# Shaping a minibinder for a Hydra alcohol dehydrogenase-like protein

The target, alcohol dehydrogenase [NADP(+)]-like from Hydra vulgaris: MTQPVIKLNNGVEMPAFGFGTWLAEPGVVGESVRLALKCGYKHIDCAAIYENEPEIGNVFGPLFSSGEYNRKDIFITSKAWVSEFKNIEGACKKTLSDLQLEYLDLYLLHLPFETENGVNIGYNAERIQKAWESMEDLVAKGLVKSVGVSNFTILKLEELLKHSPKLVPACNQVEAHPYLPQKRLHAYCKEKGISIMAYTSLGNVNRPSMFKYTCEDPVLLEDPVVKKVAERNNATVAQVLLAWALATGFGVIPKSVREERIKENLDTLKVNLSAEDLQEINGITIRHRYLDQNWALTPGQKVEELWDGEMLE

The 70-residue starting binder: DIFKRFFKKVEEILDEIEGNPKLRKVYEFVKKMLKKMEEAVKKSGDEEKVEKFYFKMMFLIQELFELLGQ

The target site combines aromatic residues, including Tyr50, Trp81 and Trp295, with charged Lys255 and a stretch from Asn204 to Phe211. The binder meets it mainly through helix 3. All structures and binding effects are predictions from modelled interfaces, not measurements.

Each trial changes the best binder so far, the parent sequence. Residues are the binder's unless marked as the target's.

## Helix 3 and its surroundings

Leu60 rests against target Leu23, Ile49 and Tyr50. Is Leu60Pro predicted to bind better, worse or the same? Far worse. No reliable binding arrangement emerges, probably because proline lacks the backbone NH needed mid-helix.

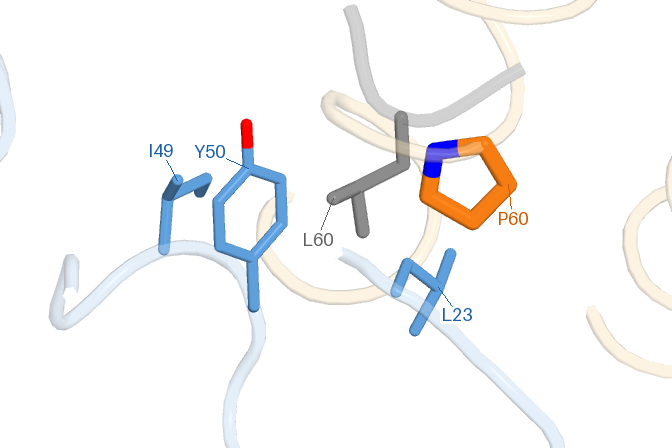
Leu60Pro, overlaid on the parent's pose, by target Leu23, Ile49 and Tyr50, with the old side chain gray, the new orange and the target blue. Here and below, any dashes link polar atoms that lie close in one sampled model; some don't hold up in repeat predictions, and the text doesn't count them.

Leu23 touches target Asn206, while Leu60 occupies its largely nonpolar patch. What would you anticipate from Leu23Met with Leu60His? A predicted decline. Met23 keeps its contact, but His60 leaves target Leu23 and hydrogen-bonds to target Trp22 and the Ile49 backbone. Those bonds may not repay burying a polar ring, though either change could be responsible.

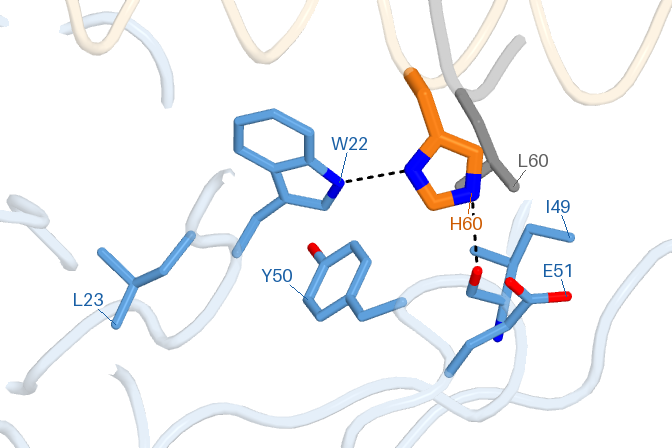
Leu60His by target Trp22, Leu23, Ile49 and Tyr50.

Phe65 lies against target Arg207 and Pro208, and Leu67 has no lasting target contact. Should Phe65Val with Leu67Ala count as a gain of binding? Yes, a predicted gain, and the pair enters the parent sequence. Val65 keeps both partners, Ala67 meets target Trp22, and Lys22 reaches target Asn206. Smaller side chains may let the helix settle more comfortably, but neither earns the credit alone.

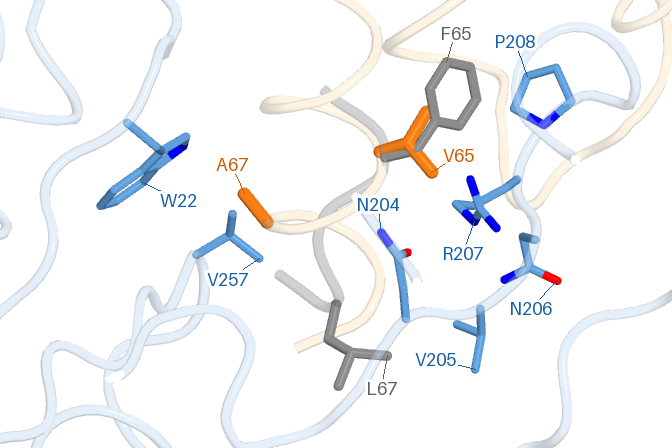
Phe65Val and Leu67Ala by target Trp22, Arg207 and Pro208.

Leu60 contacts target Leu23, Ile49 and Tyr50, and Val65 contacts target Arg207 and Pro208. Is Leu60Met with Val65Met beneficial, detrimental or neutral? Strongly detrimental, by prediction. Both methionines keep those partners and Met65 adds target Asn206, yet Phe55 loses target Trp81. Longer, flexible chains may disturb the fit even while touching the same residues.

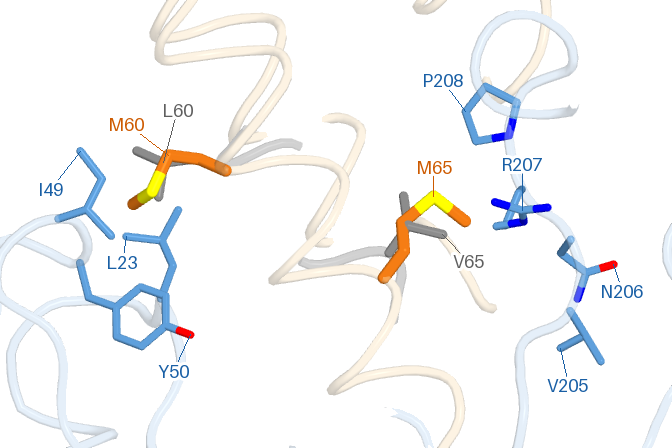
Leu60Met and Val65Met by target Leu23, Ile49, Tyr50, Arg207 and Pro208.

## The target's Pro208 to Phe211 stretch

Glu16, on helix 1, touches target Pro208 and hydrogen-bonds to the side chain and backbone of target Ser209. Is Glu16Ile likely to strengthen binding? No, it is predicted to weaken it greatly. Ile16 only grazes these residues, and its hydrocarbon side chain cannot replace the hydrogen bonds, which likely explains the loss.

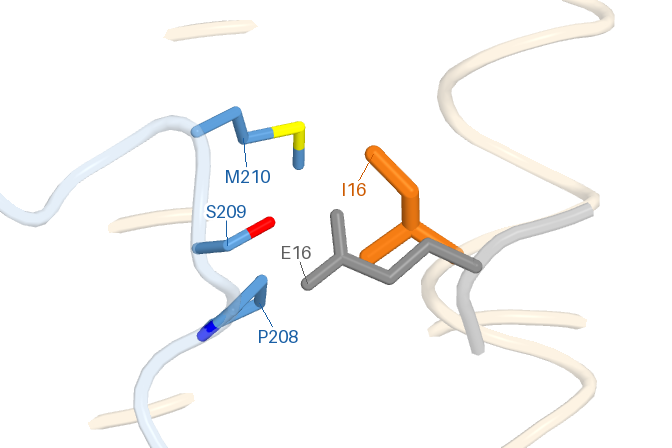
Glu16Ile by target Pro208, Ser209 and Met210.

Met58 nestles against target Met210, Phe211 and Trp295, while Leu64 brushes target Leu23. Can Met58Phe with Leu64Met out-bind the parent sequence? No, it falls far short in the prediction. Phe58 keeps all three partners and Met64 reaches target Ala24, but Gln62 loses its hydrogen bond to target Trp295. A rigid ring may crowd this spot, although Met64 could contribute.

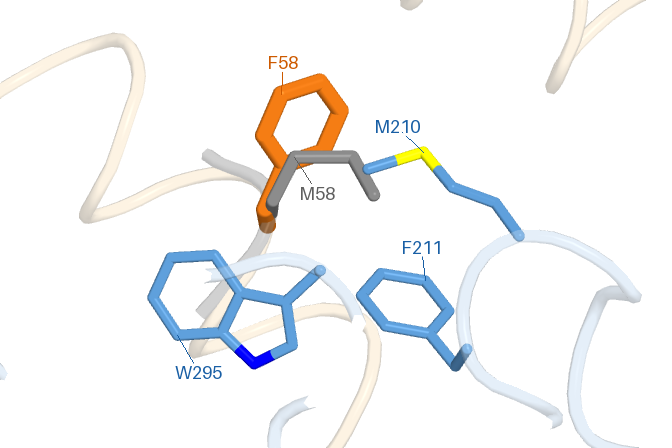
Met58Phe by target Met210, Phe211 and Trp295.

## The start of helix 3

Phe55 spans target Trp81, Thr115, Asn120, Trp295 and Ala296, whereas Glu11 has no regular partner. Is Glu11Asp with Phe55Leu expected to be better, worse or a tie? Much worse. The binder shifts, Leu55 retains only target Trp295, and Asp11 stays out of contact. Losing the broad ring is the likelier cause, though it is not tested alone.

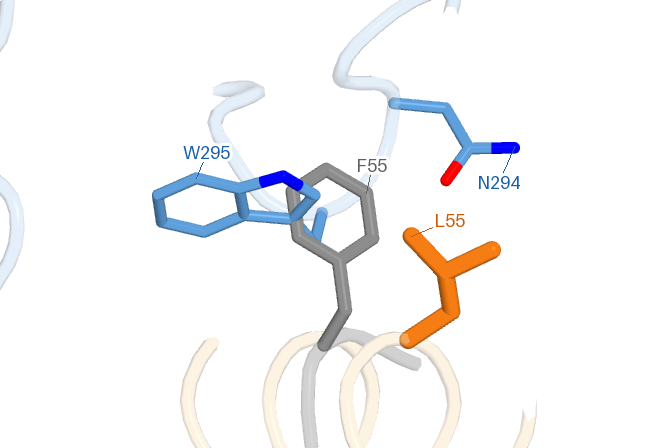
Phe55Leu by target Asn294 and Trp295, with the parent binder overlaid on the variant's pose.

The binder's Glu51 touches target Val119. What would you expect from Glu51Asn? A predicted improvement, which joins the parent sequence. Asn51 contacts target Gly118 as well as Val119, Lys52 reaches target Asn117, and the Val65 backbone gains a hydrogen bond to target Asn204. A shorter, neutral amide may sit more easily against this uncharged patch.

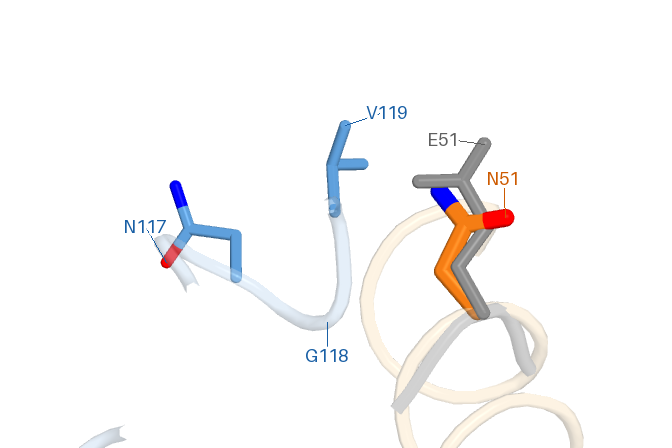
Glu51Asn by target Asn117, Gly118 and Val119.

## The binder's loops and nearby contacts

Lys22, in the loop after helix 1, leans on target Asn206. Is Lys22Val a gain-of-binding variant? No, it is predicted to lose binding. Val22 hardly reaches that asparagine, and the bond from Val65 to target Asn204 disappears. Valine is probably too short here.

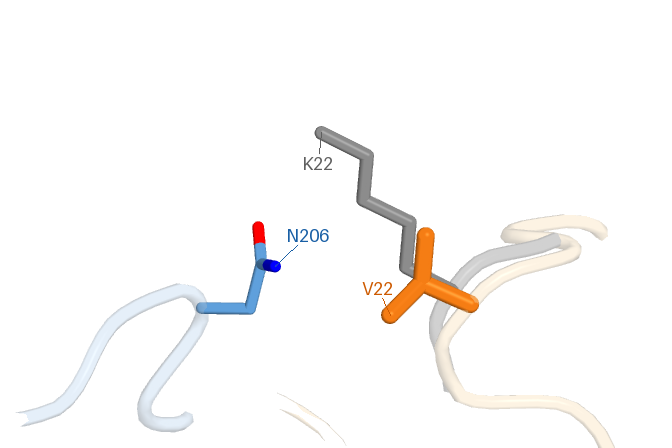
Lys22Val by target Asn206.

Neighbouring Leu23 also rests on target Asn206. Would you call Leu23Val beneficial, detrimental or neutral? Highly detrimental to modelled binding. Val23 makes only glancing contact, and Val65 again loses its hydrogen bond. Leucine's reach and shape may help seat this loop.

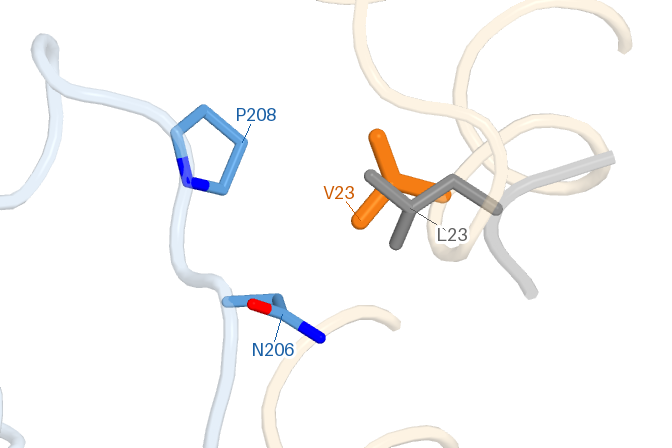
Leu23Val by target Asn206 and Pro208.

Asn51 meets target Gly118 and Val119. Terminal Gln70 touches target Leu202 and hydrogen-bonds to the target's Lys255 backbone. Are Asn51Leu and Gln70Tyr together likely to strengthen binding? No, predicted binding drops sharply. With two polar amides replaced by greasier groups, no trustworthy arrangement is found, so contacts cannot show which change matters.

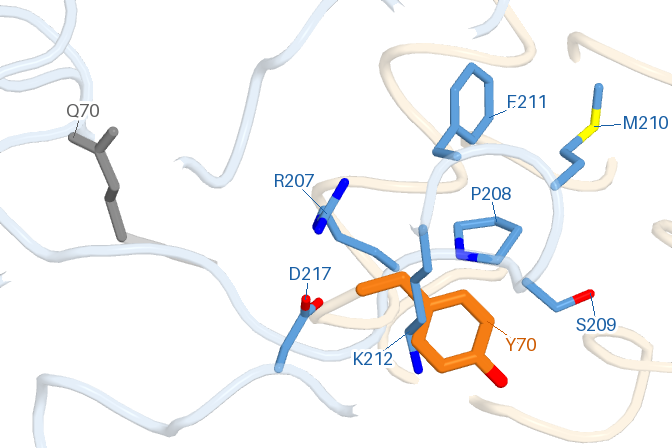
Gln70Tyr, overlaid on the parent's pose, with target Arg207 to Lys212 and Asp217.

## The target's Trp22 loop and aromatic patch

Leu64 only skims target Trp22 and Leu23. Can Leu64Glu out-bind the parent sequence? No, it is predicted to fall short. Glu64 brushes the same residues plus target Ala24, while Glu66 and Gln70 lose packing against target Lys255. A charge may be poorly suited to these nonpolar neighbours.

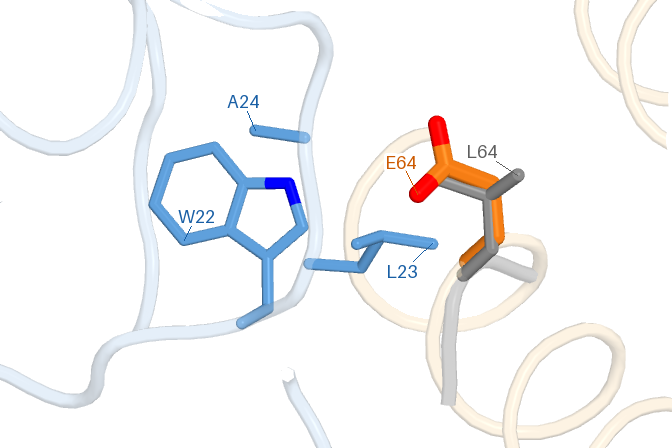
Leu64Glu by target Trp22, Leu23 and Ala24.

Phe55 still bridges the patch from target Trp81 to Trp295, and Leu64 skims the target's Trp22 loop. Does Phe55Leu with Leu64Glu come out better, worse or tied? Worse, in the prediction. Leu55 again keeps only target Trp295, and Glu64 settles against target Leu23. Since Leu64Glu also loses alone, the cost of removing the ring remains uncertain.

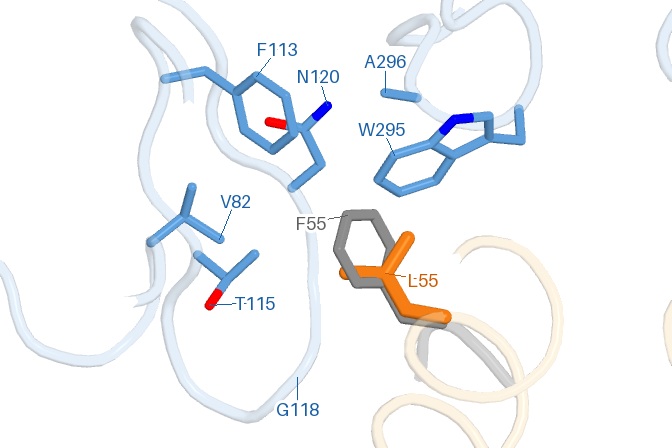
Phe55Leu by target Thr115, Asn120, Trp295 and Ala296.

## Charged contacts

Glu66 hydrogen-bonds to target Thr200, touches target Asn204 and forms a salt bridge with target Lys255. Phe55 covers the aromatic patch. What would you anticipate from Phe55Leu with Glu66Asp? A steep predicted decline. Leu55 holds only target Trp295. Asp66 keeps the salt bridge and a bond to target Thr200, and touches target Leu291, but loses target Asn204 and the Thr200 backbone bond. Both shorter side chains may contribute.

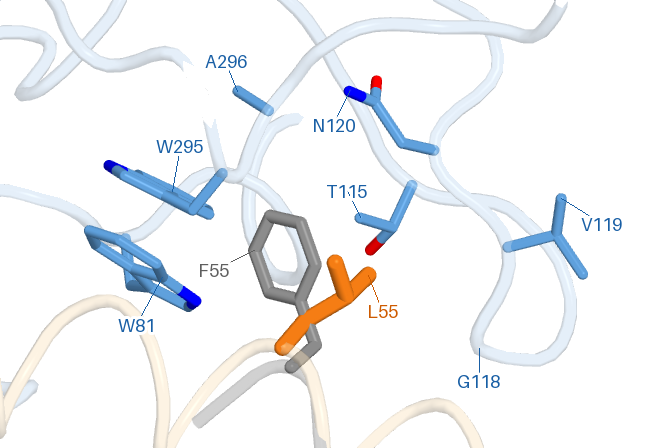
Phe55Leu by target Trp81, Thr115, Asn120 and Trp295.

Glu28, on helix 2, sits near the like-charged target Glu25. Should Glu28Asp count as a gain of binding? No, predicted binding is about the same, and the parent sequence stays. Asp28 has no persistent target contact, suggesting that the repulsion matters little.

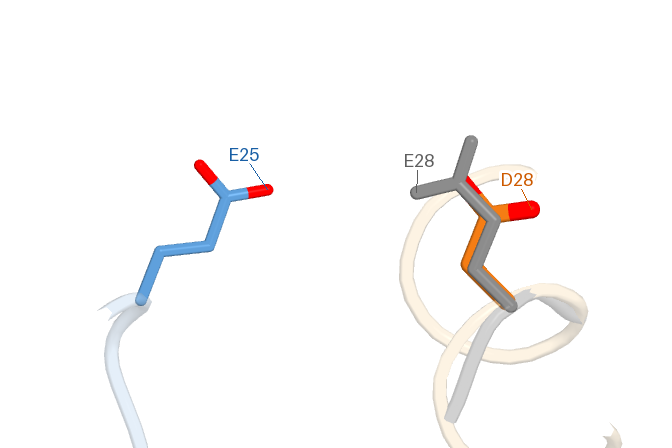
Glu28Asp by target Glu25.

## What this target favors

The best design carries Glu51Asn, Phe65Val and Leu67Ala, and is predicted to bind far better than the start: DIFKRFFKKVEEILDEIEGNPKLRKVYEFVKKMLKKMEEAVKKSGDEEKVNKFYFKMMFLIQELVEALGQ

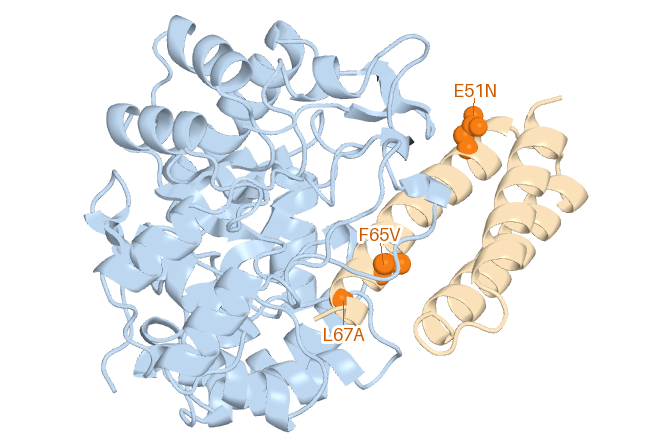
The final complex, with the target pale blue, the binder pale orange and the changed side chains as orange spheres.

The predictions favor a hydrophobic face on helix 3: an aromatic ring at 55, methionine at 58 and leucine at 60, although the evidence for 55 and 58 comes only from paired changes. Phe59, Ile61, Gln62 and Glu63 also carry the modelled interface but are never varied.

Around that face, they favor glutamate at 16 for target Ser209, neutral asparagine at 51, and the reach of Lys22 and Leu23 toward target Asn206. Small side chains do well at 65 and 67 together, while Glu66 and Gln70 supply polar contacts around target Lys255.

The predictions argue against proline at 60, a negative charge at 64, valine at 22 or 23, and trading the hydrogen bonds at 16 for a hydrocarbon side chain.